Biochemist: The target is a bacterial DUF4160 domain-containing protein, possibly just one domain of it, and the binder is a nanobody.

The target sequence is: MPEVCSFYGIKIVFYYRDHLPPHFHAIYGDDEATILIDDLALDDGWLPRRALRLVLEWAAIHQPELAQVWELARAQEPLGRIDPLE

The starting nanobody, numbered sequentially along its chain, is: DVQLVESGGGLVQAGGSLRLSCAASGFTDDYVVSYWGRQAPGKGREWVSGISHSGSTTAYASSVKGRFTISRDNAKNTLYLQMNNLKPEDTALYYCARAAVIDTDGGLVTETHWGQGTQVTVSS

Backbone model:
Amino acid sequence: MPEVCSFYGIKIVFYYRDHLPPHFHAIYGDDEATILIDDLALDDGWLPRRALRLVLEWAAIHQPELAQVWELARAQEPLGRIDPLE
Amino acid sequence: DVQLVESGGGLVQAGGSLRLSCAASGFTDDYVVSYWGRQAPGKGREWVSGISHSGSTTAYASSVKGRFTISRDNAKNTLYLQMNNLKPEDTALYYCARAAVIDTDGGLVTETHWGQGTQVTVSS
């Protein structure tokens, strides 16, 4: 379960060969949410309000990188890292 | 009611410049991010540029980096896109978008609002 970024106690994770539509997982403590990459929308799960806001802020400025990592994960290739939220 | 209204599009010759504006109204303080996207005829939507709520972090698609500059004026609740050295490939409907976290009866949800867009046409 590769982690591509972390910030403020939030981990951003991709699963290899995951199902469509393109998405990533955000983990904060015991909470986990799935975020759609194209829409930047909460798909499944739950995060506390502040954590969800930080994830959306981060995702919007890294959307092209998230889309690229999704394709790498689908192809089971090395994912690399994405810069954290400031 | 929530509205996003883009303006500043038009017809311009290759190498020219345009400045797009996106005025937002009806939003609460729950929005987290603003960005510009575009859609060329017969193609899917393409993310162009995003800016953090504070304005301190910006990002650009590789196809526009160095030519486009995103900015915001929080006092006017307005997002801008300065487009320089325009190319025919930049021809598209340009729209702004804003994502928010909203409280509902069923819990927290995300909500993305899109403007109707402003047409940019770059002639060779």
């Amino acid at each position: 379960m590769p982690e591509v970024c972390s910030f403020y106690g939030i981990k951003i994770v991709f699963y290899y060969r995951d199902h469509l539509p393109p998405h990533f997982h955000a983990i904060y403590g015991d909470d986990e949410a799935t975020i759609l990459i194209d829409d930047l929308a909460l798909d499944d799960g739950w995060l506390p309000r502040r954590a969800l806001r930080l994830v959306l802020e981060w995702a919007a400025i890294h959307q092209p990188e998230l889309a690229q990592v999704w394709e790498l994960a689908r192809a089971q290739e090395p994912l690399g890292r994405i810069d954290p939220l400031e | 009611d929530v509205q996003l209204v883009e303006s500043g599009g038009g017809l311009v010759q290759a190498g020219g410049s345009l400045r797009l504006s996106c005025a937002a109204s009806g939003f609460t303080d729950d929005y987290v991010v603003s960005y510009w996207g575009r859609q060329a005829p017969g193609k899917g939507r393409e993310w162009v540029s995003g800016i953090s709520h504070s304005g301190s972090t910006t990002a650009y698609a590789s196809s526009v980096k160095g030519r486009f500059t995103i900015s915001r004026d929080n006092a006017k609740n307005t997002l801008y896109l300065q487009m320089n050295n325009l190319k025919p490939e930049d021809t598209a409907l340009y729209y702004c978008a804003r994502a928010a976290v909203i409280d509902t009866d069923g819990g927290l949800v995300t909500e993305t609002h899109w403007g109707q867009g402003t047409q940019v046409t770059v002639s060779s």

Where does it sit?

Structural biologist: On a helical stretch of the target from R49 to P64, and on loop residues between D38 and P48. All structures and outcomes here are computed rather than measured, with binding changes reflecting how a structure prediction model rates each variant's interface.

Biochemist: The first variant has nanobody mutations V33→M in CDR1 and S54→Y in CDR2. V33 rests against the target's E57 and A60, while S54 has no consistent partner. What happens?

Structural biologist: Predicted binding is weaker, and the nanobody cannot be placed reliably. Either larger side chain might crowd the helix. The starting sequence remains the working design.

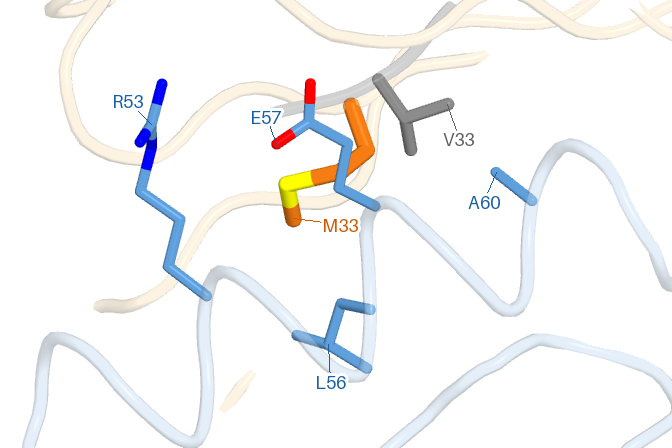
V33→M beside target E57 and A60, with the old side chain gray, the new one orange and target residues blue. Each close-up shows one of several predicted models, with close polar atoms joined by dashes; the text counts only contacts that most of the models share.

Biochemist: What about A99→L and V101→I in CDR3? A99 makes no regular contact, and V101 touches target L52 and R53.

Structural biologist: Predicted affinity rises, and both mutations enter the working design. L99 reaches target L40 and L56. I101 keeps valine's partners, adds R49 and L56, and forms a backbone hydrogen bond to R49. The larger aliphatic groups probably cover this hydrophobic patch better, though their contributions can't be separated.

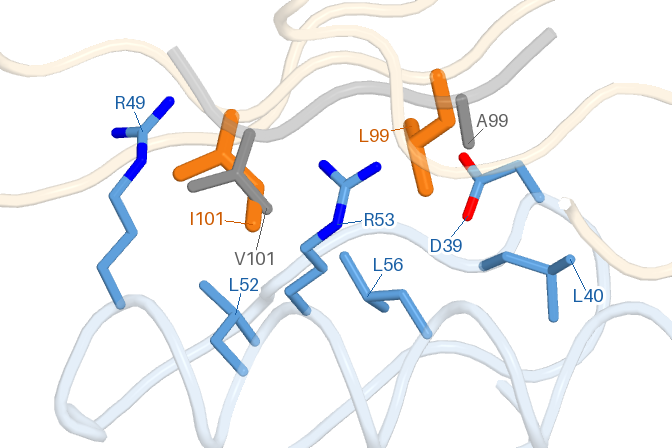
A99→L and V101→I with target L40, R49, L52, R53 and L56.

Biochemist: L108 in CDR3 lies against target R49 and L52. What does L108→G do?

Structural biologist: Predicted binding is essentially unchanged. Glycine gives up that packing but forms a main-chain hydrogen bond with target L47, and the nanobody's D103 settles against R49. These changes may offset each other. The working design keeps L108.

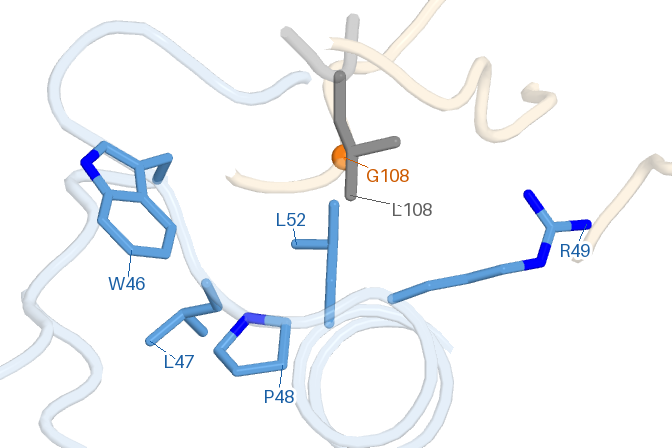
L108→G near target L47, R49 and L52.

Biochemist: And S52→I in CDR2, where serine only grazes target I61?

Structural biologist: That improves predicted binding, so I52 is carried forward. It packs against target E57 and I61, while the nanobody's S54 gains a hydrogen bond to E57. Isoleucine plausibly fills a gap that serine leaves beside the helix.

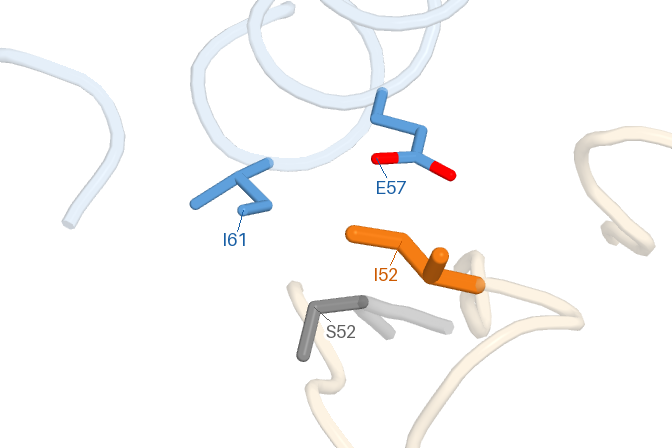
S52→I with target E57 and I61.

Biochemist: Next are L99→Y and V109→N in CDR3. L99 contacts target L40 and L56, and V109 brushes L42.

Structural biologist: Predicted affinity falls, and neither is kept. Y99 touches target D39, L40 and A60 but not L56, while N109 still only brushes L42. The nanobody's I101 loses its packing and hydrogen bond with R49. The ring may displace CDR3, although N109 could contribute.

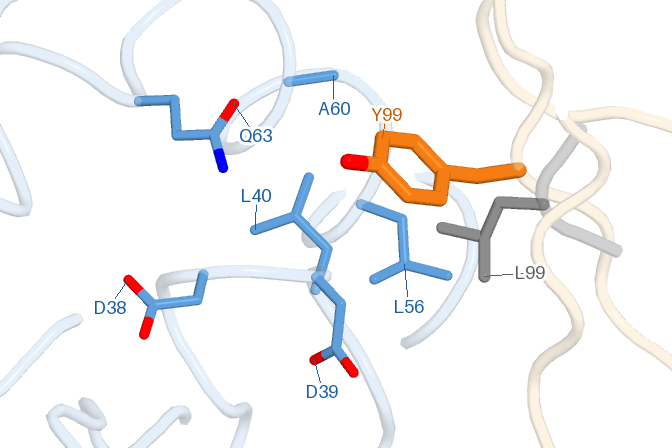
L99→Y among target D39, L40, L56 and A60.

Biochemist: How does I102→P fare? That CDR3 isoleucine hardly reaches target R49.

Structural biologist: Predicted binding stays about the same, so I102 remains. Proline is just as peripheral, although the nanobody's L108 picks up target L42 and W46. The side chain at 102 seems to contribute little.

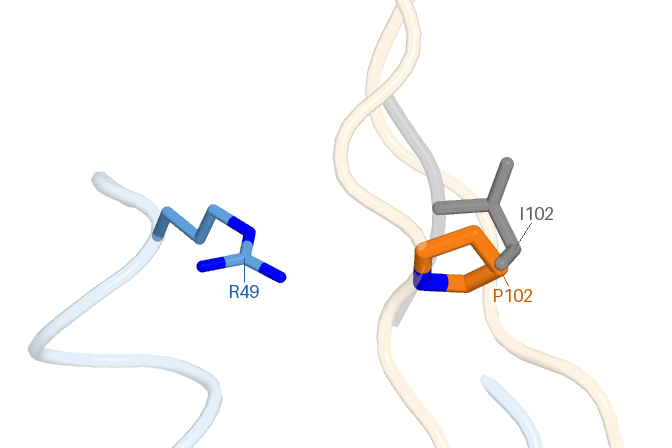
I102→P beside target R49.

Biochemist: Take Y31→M in CDR1 with I101→Y. Y31 makes a backbone hydrogen bond to target R53. I101 makes one to R49 and contacts R49, L52, R53 and L56.

Structural biologist: Predicted binding is much weaker, and the pair is dropped. M31 loses the hydrogen bond, and Y101 retains only packing against the arginines. Elsewhere, nanobody W114 gains target D39, but V32 loses R53 and S54 loses its bond to E57. Tyrosine may fit the leucine patch poorly, though its effect isn't isolated.

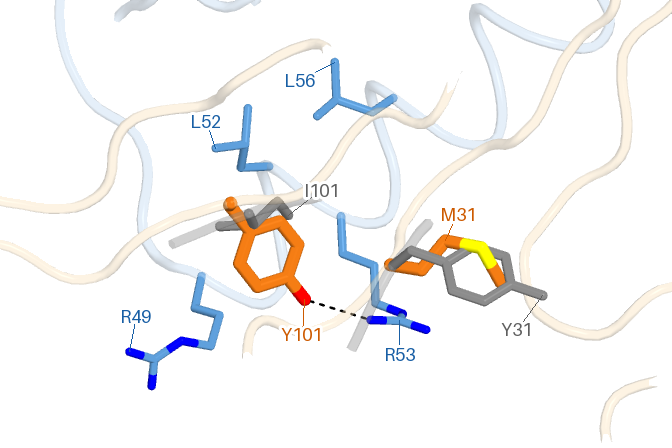
Y31→M and I101→Y with target R49, L52, R53 and L56.

Biochemist: With those same contacts in place, what comes of Y31→P and I101→N?

Structural biologist: Predicted affinity falls sharply, with no trustworthy placement to inspect. Proline could distort CDR1, and polar asparagine may be a poor partner for the target's leucines. The working design keeps Y31 and I101.

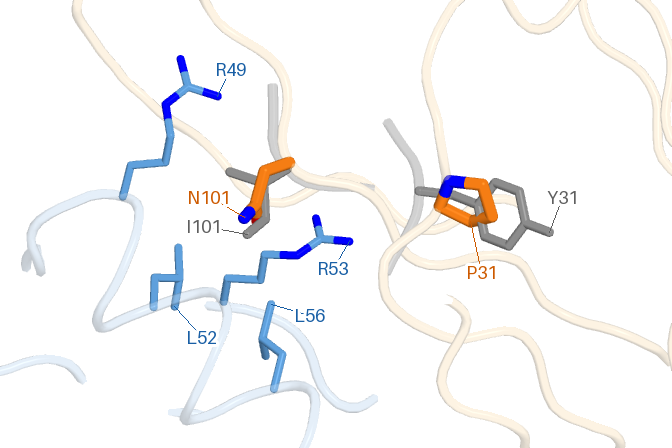
Y31→P and I101→N with target R49, L52, R53 and L56.

Biochemist: What about L99→I, where leucine meets target L40 and L56?

Structural biologist: There is no real change in predicted binding, and L99 stays. I99 holds only L40, while the nanobody's framework W47 gains target L40 and A60 and loses P64. Either aliphatic shape seems acceptable, so reaching L56 from here may be dispensable.

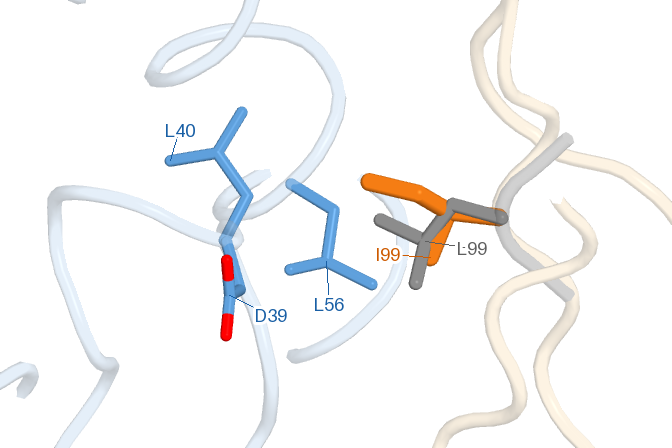
L99→I near target D39, L40 and L56.

Biochemist: Now V33→A with T110→S in CDR3. V33 touches target A60, and T110 leans on L42 and hydrogen-bonds to its backbone.

Structural biologist: Predicted binding is stronger, and the working design takes both. A33 only skims A60, while S110 bonds to the backbones of target L40 and L42 and touches L56. Nanobody W47 and T112 regain bonds to the backbones of A60 and D39, respectively, and W47 adds I61, though I101 loses its bond to R49. One or both smaller residues may let the nanobody sit closer.

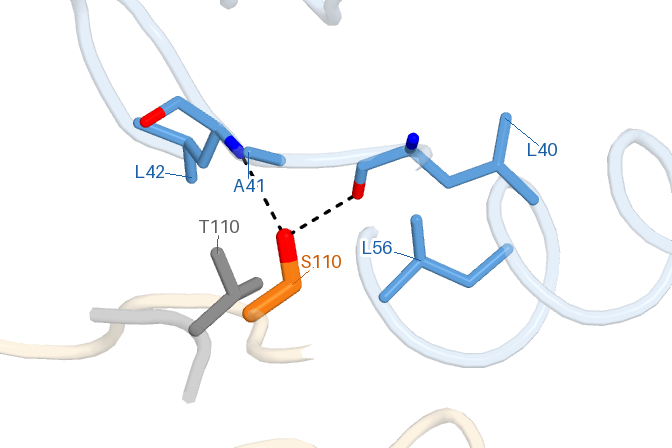
T110→S with target L40, A41, L42 and L56.

Biochemist: I52 sits against target E57 and I61. What follows from I52→Y?

Structural biologist: A large drop in predicted affinity, so I52 stays. Tyrosine touches the same residues, and the contacts don't explain the loss. Perhaps there is room for something larger than serine, but not for an aromatic ring.

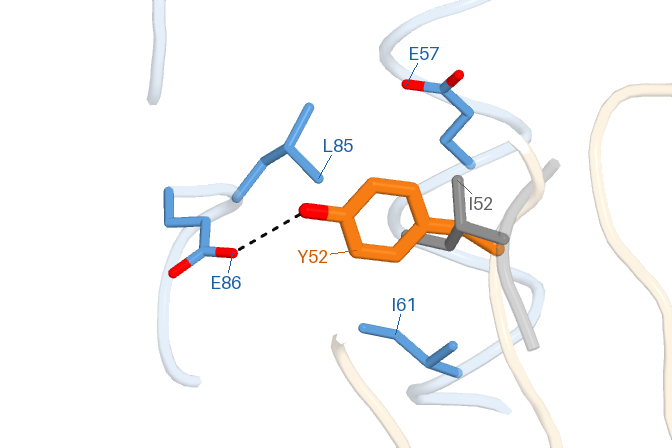
I52→Y with target E57, I61, L85 and E86.

Biochemist: And D30→Y with V32→E in CDR1? D30 now just grazes target R53, while V32 contacts L56 and E57.

Structural biologist: Predicted binding is greatly reduced, and neither is adopted. Y30 finds no stable partner. E32 lies against target R53 but brings its negative charge near E57, and nanobody S110 loses its L40 bond and L56 contact. Repulsion is a likely factor, though removing D30's charge near the arginines may also matter.

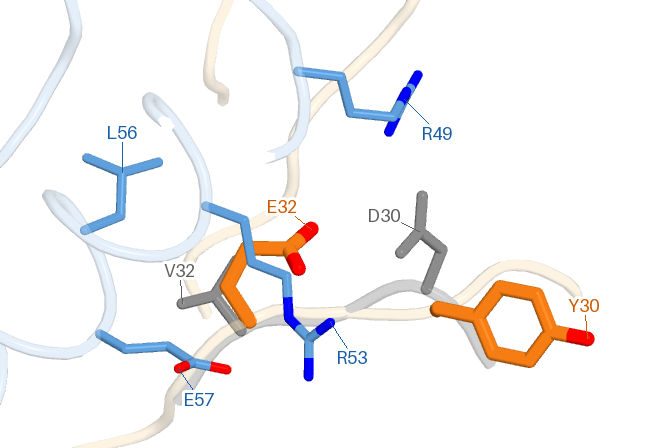
D30→Y and V32→E with target R49, R53, L56 and E57.

Biochemist: Consider G50→L in CDR2 with L108→H. G50 lightly touches target A60 and I61, and L108 rests on R49 and L52.

Structural biologist: Predicted binding is far weaker, so the working design stands. No reliable arrangement emerges. Leucine may not fit where glycine faces the helix, or histidine may disturb the packing at 108.

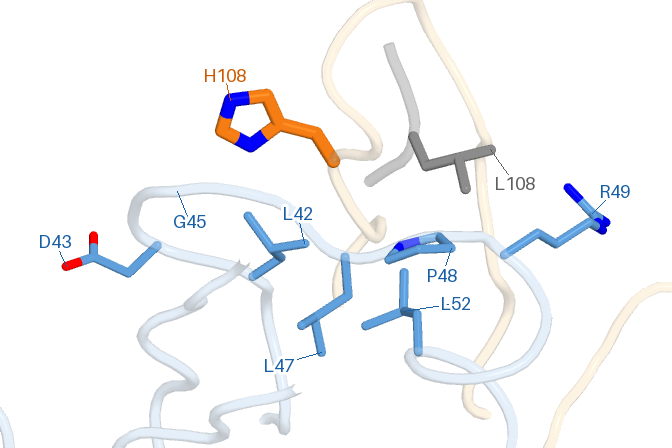
L108→H, overlaid on the earlier design's pose, near target L42, L47, R49 and L52.

Biochemist: What does Y31→E do, given Y31's backbone hydrogen bond to target R53?

Structural biologist: Predicted affinity rises, and E31 joins the working design. The backbone bond persists and nanobody I52 loses its contact with I61, so the contacts offer no clear explanation. Longer-range attraction to the target's R49 and R53 is one possibility.

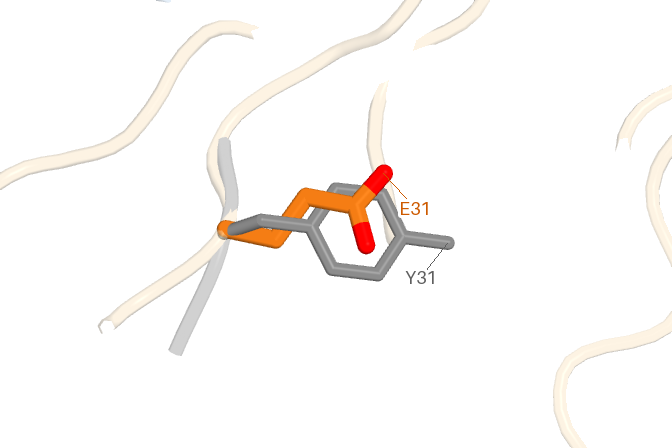
Y31→E, with no target residue close enough to be drawn.

Biochemist: How about A59→Y in CDR2? The alanine touches target I61.

Structural biologist: Predicted binding is reduced, and A59 stays. Tyrosine keeps I61 and adds target H62 and E65, so extra contacts need not help. Its ring may shield those polar residues from water without compensating hydrogen bonds.

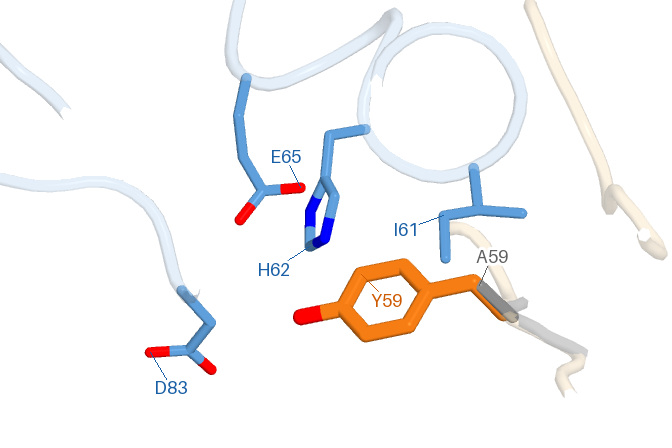
A59→Y beside target I61, H62 and E65.

Biochemist: And A59→G with S110→H? A59 meets target I61, while S110 bonds to the L40 and L42 backbones and touches L56.

Structural biologist: Predicted affinity falls steeply, and both are left out. G59 scarcely reaches I61. H110 keeps serine's contacts and adds packing against A41 and L42. Nanobody Y35 gains target L40, but L99 loses L56 and T112 loses its hold on D39. Histidine may wedge CDR3 outward, and glycine may sacrifice useful packing.

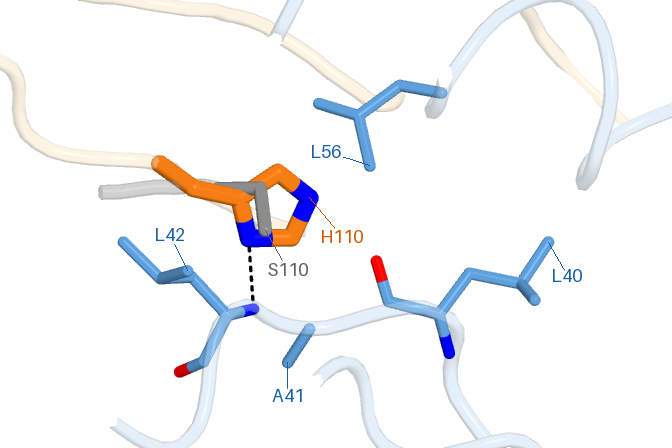
S110→H with target L40, A41, L42 and L56.

Biochemist: Which design comes out best overall?

Structural biologist: The one carrying Y31→E, V33→A, S52→I, A99→L, V101→I and T110→S. Its predicted binding is much stronger than the starting nanobody's, and its interface is modelled with confidence.

Its sequence is: DVQLVESGGGLVQAGGSLRLSCAASGFTDDEVASYWGRQAPGKGREWVSGIIHSGSTTAYASSVKGRFTISRDNAKNTLYLQMNNLKPEDTALYYCARLAIIDTDGGLVSETHWGQGTQVTVSS

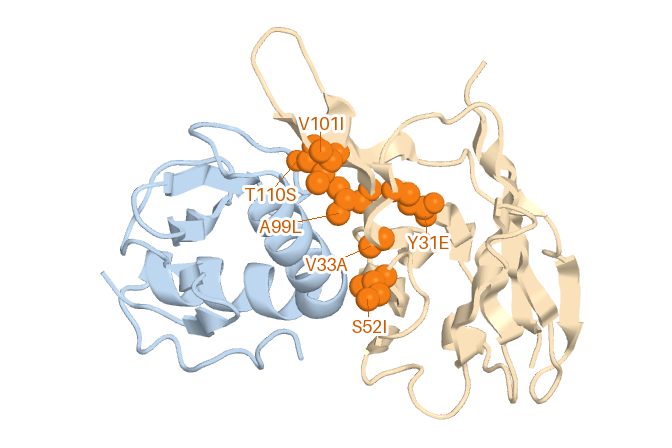
The final complex, with the target pale blue, the nanobody pale orange and side chains that differ from the start as orange spheres.

Biochemist: So what does this target want from a binder?

Structural biologist: The predictions favor medium-sized aliphatic side chains: leucine or isoleucine at nanobody position 99 against target L40, isoleucine at 101 against L52, R53 and L56, and isoleucine at 52 beside E57. They also favor small residues at 33 and 110, seen only as a pair, with S110 bonding to the target loop's backbone, and alanine at 59 against I61.

Around these, nanobody V32 and W47 lie along the helix, and T112 and W114 hold target D39. Acidic residues appear to suit the arginine end of the site, where nanobody D30 pairs with R49 and R53, D103 pairs with R49, and glutamate is preferred to tyrosine at 31.

The predictions argue against tyrosine at 52 or 59. With less certainty, because the mutations come in pairs, they also disfavor tyrosine at 99 or 101, asparagine at 101, added bulk at 33, 50 or 110, and a negative charge at 32, next to the target's E57.